# Mutating a nanobody on a phosphatase surface

The surface in question is a patch of strands edged by loops. It mixes greasy side chains, such as isoleucine, leucine and tryptophan, with several acidic ones. It belongs to a tyrosine-protein phosphatase domain-containing protein from Tetrapoda, and the binder is a nanobody, a single antibody domain that reaches its target mainly through three loops, CDR1, CDR2 and CDR3.

Target: MPVQSWIMIQGTLPTLHPQGPLPSTVAGFWQMVWENGCVVIVMLTSLAENGVKQCYHYWPDEGSNLYHIYEVNLVSEHIWCEDFLVRSFYLKNLQTNETRTVTQFNFLNWNDQGVPASTRSLLDFRRKVNKCYKGRSCPVIVHCRQV

Starting design: QVQLQESGGGLVMTGGSLRLSCAVSGRTFSLPVMAWFRQAPGKEREFVSGMKLLNDRTYSADSVKDRFTISRDKTKNTVYLQMNSLKPEDTAVYYCAAAKIFIYELLYDPNAYDYWGQGTQVTVSS

This is the structural model for those sequences.
């Protein structure tokens, strides 16, 4: 399982391990992000693999989407290498009109046993996650493919 | 180090077609977006068409969206601009560009692009 590979290298960060969001649970996912003050999402799957859907696309591909009272705006995507990319979102609570930045670190390439295609890439990925999280006490959200 | 090289420009009659190519070389596998810009004499560079390389989503300026199509060949590391129903106002130097970061709000802004080709001339005659 990719989550198990991640746990082996990540150390002792505070972490929440939700199931991957579904169309029926996506609003709850963003509510959890908001209510726990999360600033980092670690996504350990691609959206699709060999044409087979692995994870619901719970963020907008461009611009913004509304999930109940939470507006999520895709600010940027930065492809670091073939194995991972980083997305930045603005997450706005329409009831409070408060906006936060949430960063998603997405590692794409896993074999059938949940082992990363490149261990060096996964270690580099971890360093970027840790750098973004540094100095925080909120949980990191870690999820993989839909169950 | 990314290098972009355009080709396929030339002289064409009004109503004709032309396909531009942009060959991408160097360490190119981390580019999220590529686009075509054009610059007519005495004018600023303007966005023509772009592609988000992660999912092949395309974007085109309103003036060309029914006539120009951006596409790519992953195996050749090449991006294309198919230009149909050409008009004299399409006469310009066409540039291939790429950016290290996709930012939708800056898609049309040439200052958001990090790598540029040298350009290829397209001339559409009456």
């Amino acid at each position: 399982m990719p989550v198990q590979s991640w746990i082996m290298i990540q150390g002792t960060l505070p972490t929440l391990h939700p199931q991957g969001p579904l169309p029926s649970t996506v609003a709850g996912f963003w509510q959890m992000v908001w209510e726990n003050g999360c600033v980092v999402i670690v996504m350990l799957t691609s959206l699709a693999e060999n044409g087979v859907k692995q994870c619901y696309h719970y963020w907008p591909d461009e611009g913004s989407n509304l999930y109940h009272i939470y507006e999520v705006n895709l600010v940027s995507e930065h492809i670091w290498c073939e194995d991972f990319l980083v997305r930045s979102f603005y997450l706005k609570n329409l009831q409070t009109n408060e906006t936060r930045t949430v960063t998603q670190f997405n590692f794409l390439n896993w074999n059938d046993q949940g082992v990363p295609a490149s261990t060096r890439s996964l270690l580099d990925f971890r360093r970027k996650v840790n750098k973004c999280y540094k100095g925080r006490s909120c949980p990191v959200i870690v999820h993989c493919r839909q169950v | 180090q990314v290098q972009l090289q355009e080709s396929g420009g030339g002289l064409v009659m009004t109503g004709g077609s032309l396909r531009l190519s942009c060959a991408v070389s160097g360490r190119t596998f981390s580019l999220p977006v590529m686009a075509w810009f054009r610059q007519a004499p005495g004018k600023e560079r303007e966005f023509v068409s772009g592609m988000k390389l992660l999912n092949d989503r395309t974007y085109s300026a309103d003036s060309v969206k029914d006539r120009f199509t951006i596409s790519r060949d992953k195996t050749k590391n090449t991006v294309y601009l198919q230009m149909n129903s050409l008009k004299p106002e399409d006469t310009a130097v066409y540039y291939c560009a790429a950016a290290k970061i996709f930012i939708y709000e800056l898609l049309y802004d040439p200052n958001a692009y990090d790598y540029w080709g040298q350009g290829t001339q397209v001339t559409v005659s009456s």

Residues are numbered sequentially along each chain as shown. On the target, the strand from Leu74 to Cys81 runs through the site, with Leu85 and Arg87 nearby. Asp61, Glu62 and Glu82 sit in loops. All structures here are models, and whether a mutation strengthens or weakens binding is a computed prediction that no experiment has checked.

The starting design is the first incumbent. Its predicted placement on the target is too uncertain for its contacts to be read. Each new design changes two residues of the incumbent, and replaces it only if it ranks higher.

1. The first design changes two CDR3 residues, lysine 100 to leucine and isoleucine 103 to valine. What the old residues touch can't be said, since the incumbent has no reliable placement. The design is predicted to rank lower, so the starting design remains the incumbent. The new model is just as uncertain, so the contacts offer no explanation.

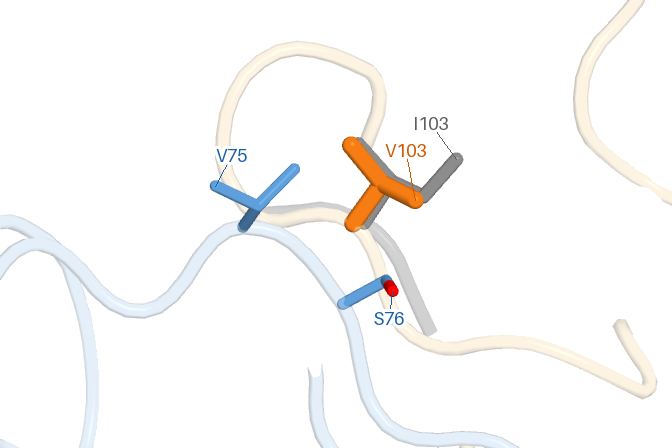
Isoleucine 103 to valine, with the old side chain in gray, the new one in orange, and the target's Val75 and Ser76 in blue. Each close-up shows one of several predicted models, with close polar atoms joined by dashes; the discussion ignores those that don't recur across predictions.

2. The next design pairs leucine 31 to threonine, in CDR1, with isoleucine 101 to valine, in CDR3. Again the old contacts are unknown. The predicted ranking is about level with the incumbent, and neither mutation is kept. In the new model Val101 rests against the target's His78, while Thr31 has no lasting contact. One modest nonpolar contact fits a result that hardly moves, though there is no earlier contact to compare it with.

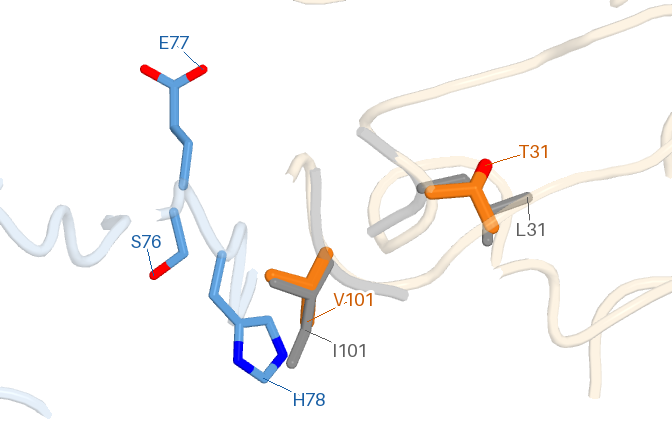
Isoleucine 101 to valine and leucine 31 to threonine, near the target's Ser76, Glu77 and His78.

3. Two CDR2 mutations come next: arginine 57 to lysine and tyrosine 59 to histidine. The old contacts are still unreadable. Together the changes are expected to help, and both carry forward into a new incumbent. Lys57 now lies along the target's Glu62 and forms a salt bridge with it, and His59 hydrogen-bonds to the same residue. A positive charge suits an acidic neighbor, but arginine is positive too, so charge alone can't explain the gain.

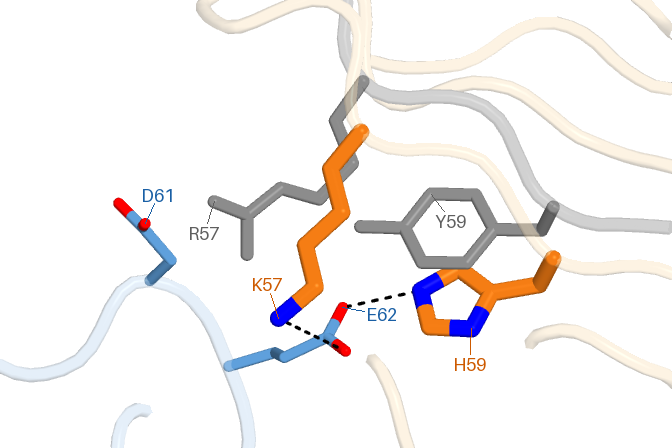
Arginine 57 to lysine and tyrosine 59 to histidine, beside the target's Asp61 and Glu62.

4. Here phenylalanine 102 becomes tyrosine and tyrosine 104 becomes threonine, both in CDR3. In the incumbent, both aromatic rings pack against the target's Glu62, and the backbone of Phe102 hydrogen-bonds to the backbone of Glu77. This design is computed to be strongly unfavorable, and the incumbent stands. The model no longer settles on a placement, so no new contacts can be read. Threonine is much smaller than tyrosine, and lost packing may contribute, but the two mutations can't be separated.

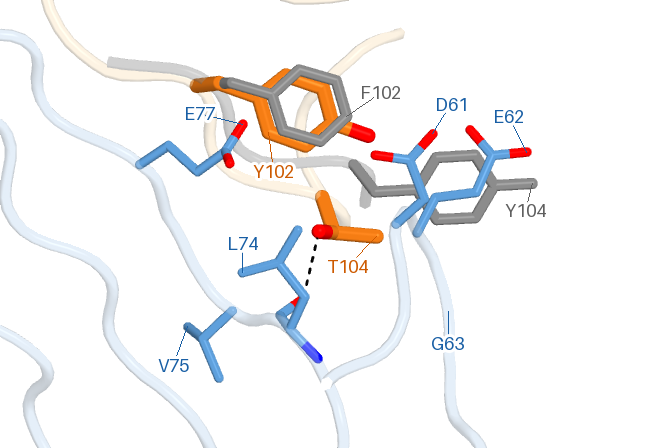
Phenylalanine 102 to tyrosine and tyrosine 104 to threonine, with target residues including Glu62, Leu74 and Glu77.

5. Attention shifts to CDR1, with phenylalanine 29 to glycine and proline 32 to alanine. Phe29 packs against the target's Ile79, Trp80, Cys81 and Glu82, and Pro32 against Ile79. The new design ranks far higher by prediction and becomes the incumbent with both mutations. Gly29 only grazes Ile79, Cys81 and Glu82, while Ala32 keeps its contact with Ile79. Elsewhere, the backbone of Lys100 gains a hydrogen bond with that of Ile79, Phe102 adds packing on Glu77, and Leu54 loses its packing on Ile79. Perhaps less bulk in CDR1 lets CDR3 settle better on the strand.

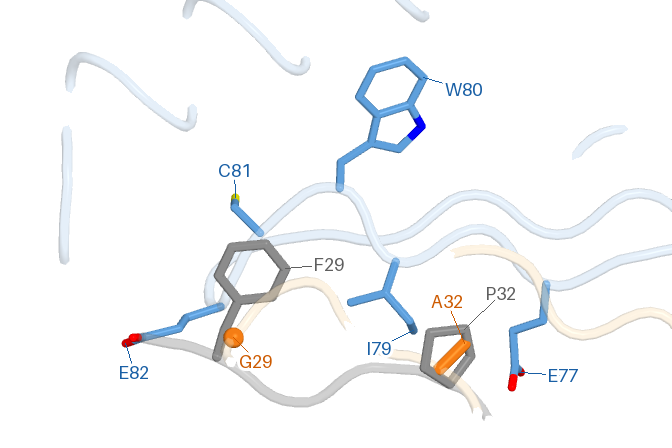
Phenylalanine 29 to glycine and proline 32 to alanine, near the target's Ile79, Trp80, Cys81 and Glu82.

6. This design combines serine 30 to aspartate with tyrosine 104 to threonine. Ser30 lightly touches the target's Ile79 and Trp80, and Tyr104 packs on Glu62. The pair is expected to hurt badly, and neither change is adopted. Asp30 makes the same light contacts as serine. Thr104 gains a side-chain hydrogen bond to the backbone of Leu74 and a backbone one with Val75, and Asn55 gains one to Asp61. Against that, Lys100 loses its backbone bond with Ile79, and Phe102 its packing on Glu62 and Leu74. The new polar contacts seem not to replace the lost aromatic packing.

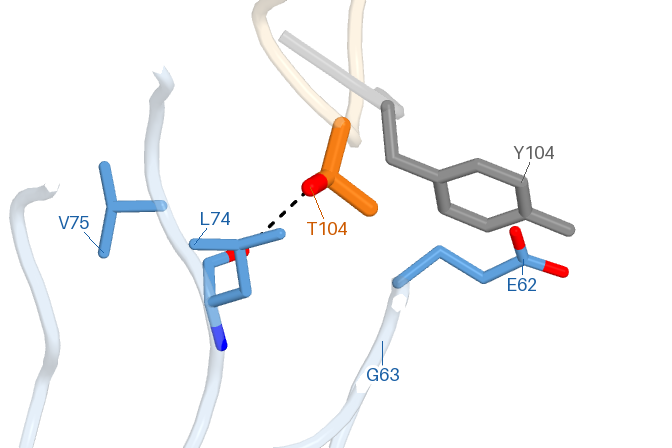
Tyrosine 104 to threonine, with the target's Glu62, Gly63, Leu74 and Val75.

7. Serine 30 now becomes glutamine, and isoleucine 103 becomes leucine. The serine has only its light touch on Ile79 and Trp80, while Ile103 packs on the target's Ser76. The design ranks lower in the predictions, so the incumbent is unchanged. Gln30 reaches the backbone of Trp80 with a side-chain hydrogen bond, Leu103 still packs on Ser76, and Tyr104 adds contact with Gly63. However, Ala32 loses its packing on Ile79. That loss may matter, though the model doesn't show which mutation causes it.

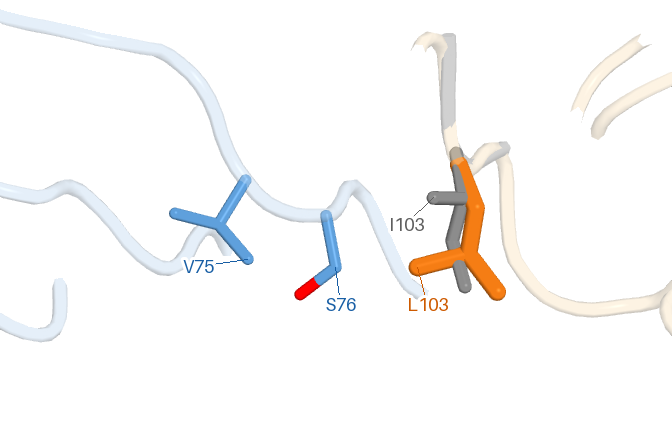
Isoleucine 103 to leucine, beside the target's Val75 and Ser76.

8. Both mutations are in CDR1 this time: serine 30 to glycine and alanine 32 to leucine. Ser30 makes its usual slight contact with Ile79 and Trp80, and Ala32 packs on Ile79. The result is computed to be highly unfavorable, and the incumbent keeps its serine and alanine. The new model has no dependable placement. Leucine is considerably larger than alanine, so crowding against the strand is one possible reason.

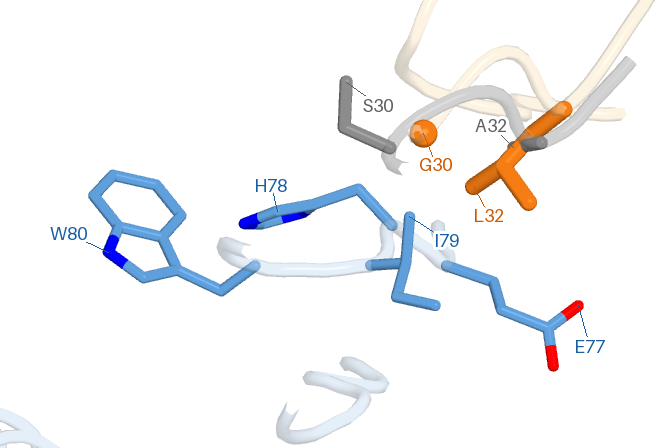
Alanine 32 to leucine and serine 30 to glycine, with the target's Glu77, His78, Ile79 and Trp80.

9. Alanine 32 is changed again, now to serine, alongside asparagine 55 to valine in CDR2. Ala32 packs on the target's Ile79, and Asn55 makes slight contact with Asp61. The prediction is a much lower rank, and both mutations are dropped. As before, the placement becomes too uncertain to read. Serine is about as small as alanine but polar, a poorer match for isoleucine. Valine, for its part, can't offer Asp61 the polar side chain that asparagine has. Either could contribute.

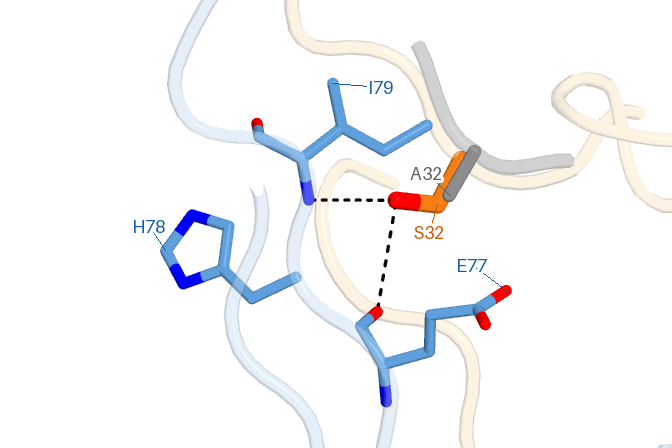
Alanine 32 to serine, near the target's Glu77, His78 and Ile79.

10. In CDR2, leucine 54 becomes alanine and lysine 57 becomes isoleucine. Leu54 brushes the target's Glu77, Leu85 and Arg87, while Lys57 packs on Glu62 and holds it in a salt bridge. This combination is expected to hurt severely, so the incumbent survives. No trustworthy contacts remain in the model. Isoleucine has no charge with which to answer Glu62, a likely part of the problem, although the smaller residue at 54 may add to it.

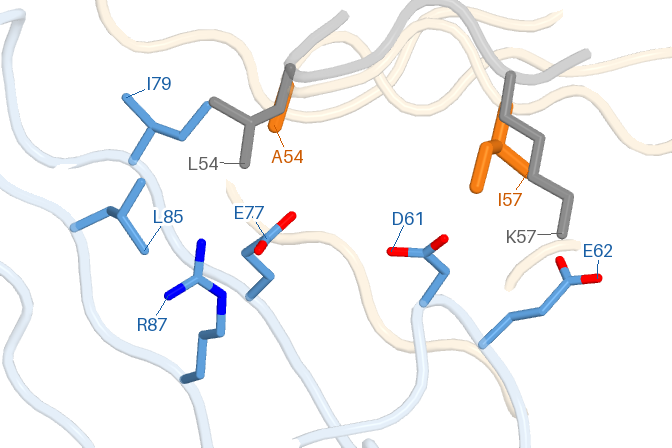
Leucine 54 to alanine and lysine 57 to isoleucine, with target residues including Glu62, Glu77 and Leu85.

11. Two lysines are replaced: lysine 52 by arginine in CDR2, and lysine 100 by proline in CDR3. The side chain of Lys52 hydrogen-bonds to the backbone of the target's Asp61 and forms a salt bridge with Glu77. Lys100 contributes a backbone hydrogen bond with Ile79. The new design is computed to be favorable, and both mutations enter the incumbent. Arg52 keeps the earlier contacts, adds salt bridges with Asp61 and Glu62, and packs on Glu62. Pro100 retains the backbone bond. Asn55 now hydrogen-bonds to Asp61 and Lys57 adds a salt bridge with it, while Phe102 gives up Leu74. More charge pairing with the acids probably helps, though proline's share is unknown.

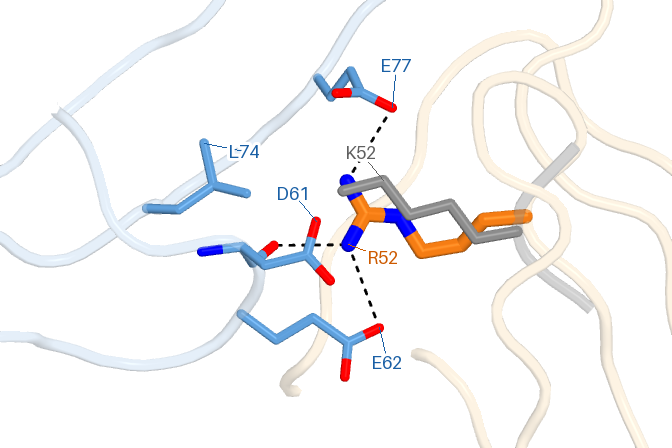
Lysine 52 to arginine, with the target's Asp61, Glu62, Leu74 and Glu77.

12. Leucine 54 to lysine is joined by glutamate 105 to glutamine. Leu54 has light contact with Glu77, Leu85 and Arg87, and Glu105 with the target's Asn73 and Val75. Predicted to rank far lower, the design leaves the incumbent in place. Lys54 does pack on Glu77 and form a salt bridge with it, but it also sits close to Arg87, which carries the same charge. Gln105 has no stable contact, and Lys57 loses its salt bridge with Asp61. Repulsion from Arg87 may offset what Lys54 gains.

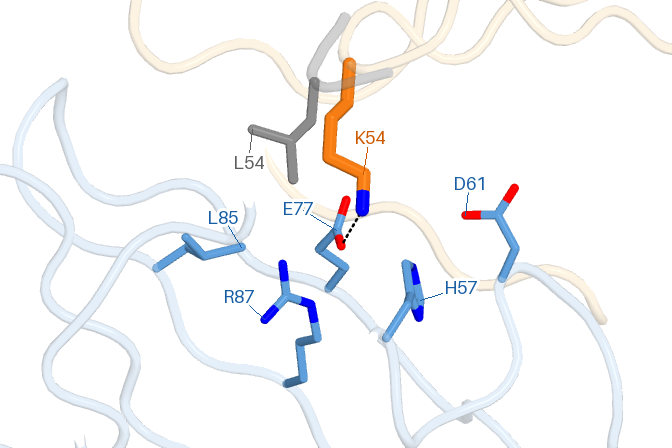
Leucine 54 to lysine, near target residues including Glu77, Leu85 and Arg87.

13. The next pair is serine 30 to arginine and leucine 54 to phenylalanine. The old residues make only glancing contacts, serine with Ile79 and Trp80, leucine with Glu77, Leu85 and Arg87. The design is expected to hurt by a wide margin, and the incumbent holds. Yet Arg30 makes a side-chain hydrogen bond to the backbone of Trp80, and Phe54 packs on Glu77, Leu85 and Leu108. Those contacts look richer than before, so they don't explain the drop.

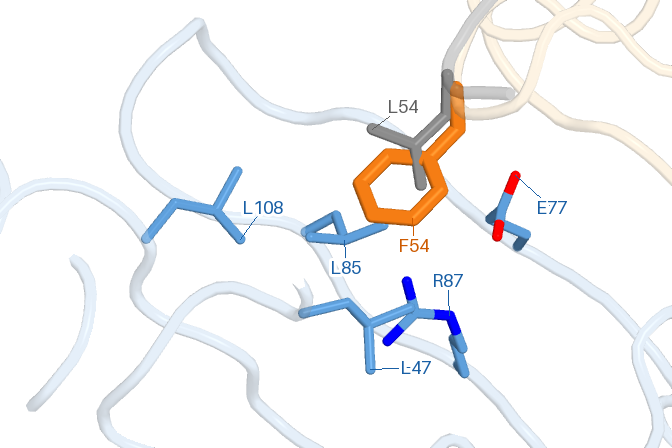
Leucine 54 to phenylalanine, with target residues including Glu77, Leu85 and Leu108.

14. Serine 30 changes to isoleucine and lysine 57 to histidine. Ser30 touches Ile79 and Trp80 lightly, whereas Lys57 forms salt bridges with both Asp61 and Glu62 and packs on Glu62. By prediction this ranks far below the incumbent, which is retained. Ile30 makes the same light contacts as serine. His57 keeps only a hydrogen bond to Asp61, and both Arg52's salt bridge with Glu62 and Phe102's packing there disappear. The weaker hold on Glu62 is a plausible cause.

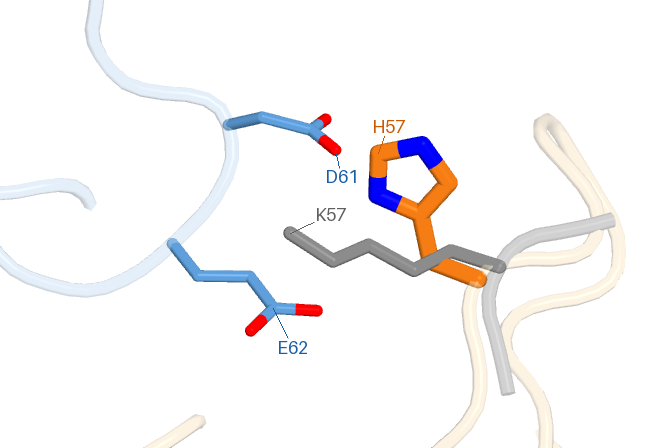
Lysine 57 to histidine, beside the target's Asp61 and Glu62.

15. Lysine 57 is now replaced by tyrosine, together with leucine 31 to valine. Leu31 barely reaches Ile79, and Lys57 makes the same acidic contacts as before. The outcome is computed to be very unfavorable, and neither mutation is taken up. Val31 behaves like leucine, while Tyr57 packs on Asp61. Arg52 again loses its salt bridge with Glu62, Phe102 its packing on Glu62, and Ile103 its packing on Ser76. Tyrosine brings an aromatic ring but no positive charge, which may be what this acidic corner misses.

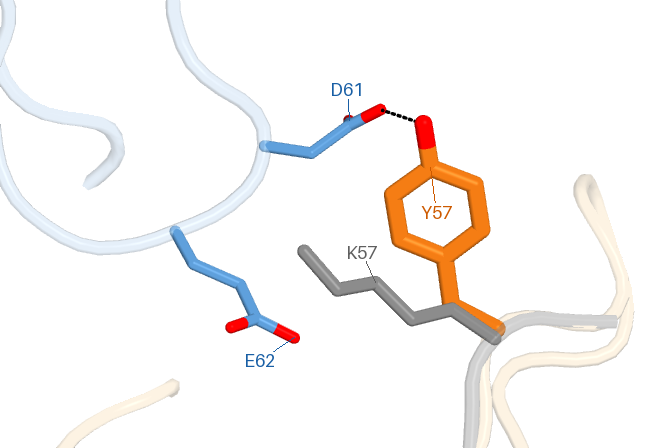
Lysine 57 to tyrosine, with the target's Asp61 and Glu62.

16. Glycine 29 to tyrosine puts an aromatic ring back in CDR1, and leucine 54 to isoleucine accompanies it. Gly29 skims Ile79, Cys81 and Glu82, and Leu54 skims Glu77, Leu85 and Arg87. The design is expected to rank lower, so glycine and leucine stay. Tyr29 packs on Cys81 and Glu82, and Ile54 on Glu77. More contact does not bring a better prediction here, and the contacts don't show why, though bulk at position 29 may be unwelcome.

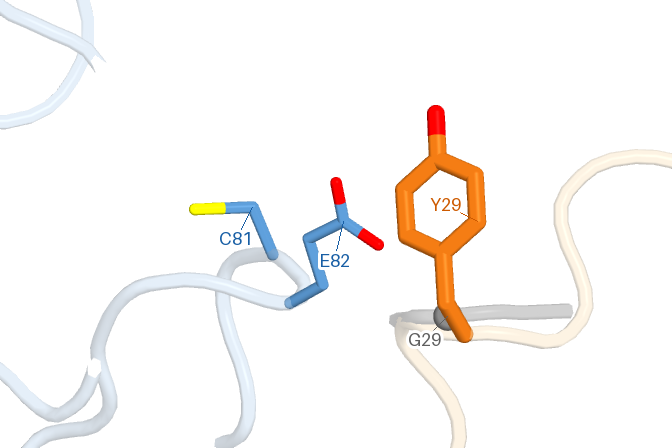
Glycine 29 to tyrosine, near the target's Cys81 and Glu82.

17. In CDR3, isoleucine 101 becomes valine and leucine 106 becomes lysine. Ile101 packs on the target's His78, and Leu106 has no consistent contact. This design ranks higher by prediction, and both mutations join the incumbent. Val101 packs on His78 just as isoleucine did, and Lys106 still touches nothing steadily. With the contacts of both residues unchanged, the model gives no clear reason for the gain.

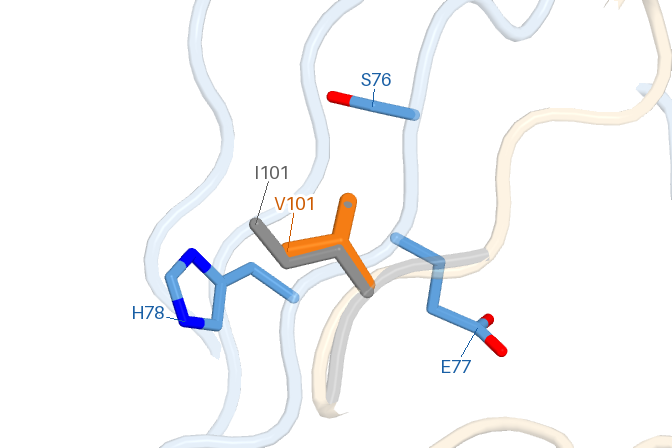
Isoleucine 101 to valine, with the target's Ser76, Glu77 and His78.

18. The last design changes proline 100 to tyrosine and tyrosine 104 to arginine. Pro100 holds its backbone hydrogen bond with Ile79, and Tyr104 packs on Glu62. The pair is computed to be heavily unfavorable, and the incumbent stays. Tyr100 only grazes Glu77, His78 and Ile79. Arg104 makes a side-chain hydrogen bond to the backbone of Leu74 and a backbone one with Val75. Ser30 and Leu54 gain contacts, but Arg52 loses its packing and salt bridge on Glu62, and Lys57 its salt bridge there. Looser contact with Glu62 is the likeliest reason.

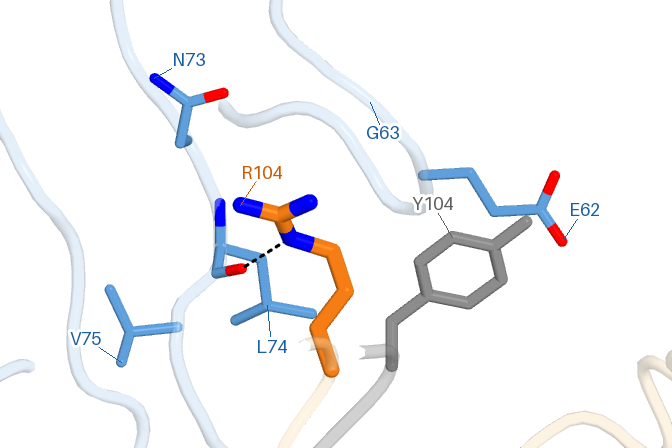
Tyrosine 104 to arginine, with target residues including Glu62, Leu74 and Val75.

The best design overall is therefore the one from the seventeenth paragraph. It is predicted to rank far above the starting design, and its modelled placement is now confident.

Final design: QVQLQESGGGLVMTGGSLRLSCAVSGRTGSLAVMAWFRQAPGKEREFVSGMRLLNDKTHSADSVKDRFTISRDKTKNTVYLQMNSLKPEDTAVYYCAAAPVFIYEKLYDPNAYDYWGQGTQVTVSS

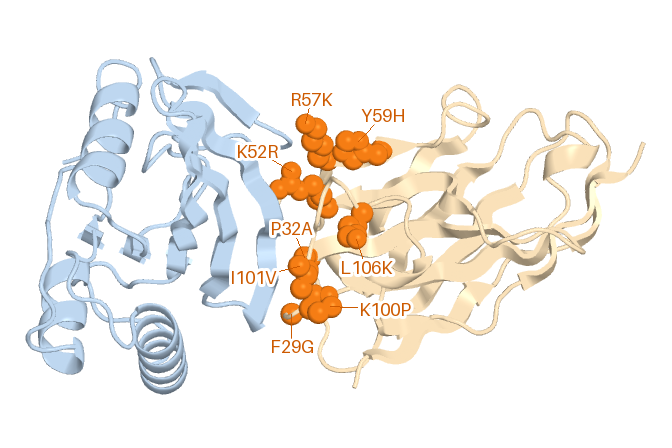
The whole final complex, with the target in pale blue, the binder in pale orange, and the side chains that differ from the start as orange spheres.

What does this target want from a binder? Above all, the predictions favor positive charge in CDR2 facing Asp61, Glu62 and Glu77. Arginine at 52 and lysine at 57 fill that role, with Asn55 and His59 adding hydrogen bonds. Isoleucine, histidine and tyrosine at 57 all rank far lower, though each arrived with a second mutation.

In CDR3, they favor aromatic residues at 102 and 104, packed on Glu62. Threonine and arginine at 104 both fare badly, always in company, and Phe102 was tested only alongside a change at 104. Proline at 100 keeps the backbone bond with Ile79, valine at 101 is enough to cover His78, and isoleucine at 103 suits Ser76.

CDR1 calls for restraint. Glycine at 29 and small, nonpolar alanine at 32 belong to the best design, while tyrosine at 29 and leucine or serine at 32 appear only in lower-ranked pairs. No replacement for Ser30 or Leu54 made it into the incumbent either, but partner mutations blur the blame.

The things to avoid, then, are bulk in CDR1, loss of positive charge near the acids, and loss of the ring at 104. It is also unwise to judge a mutation by its own new contacts, since several designs gained some and were still predicted to bind less well.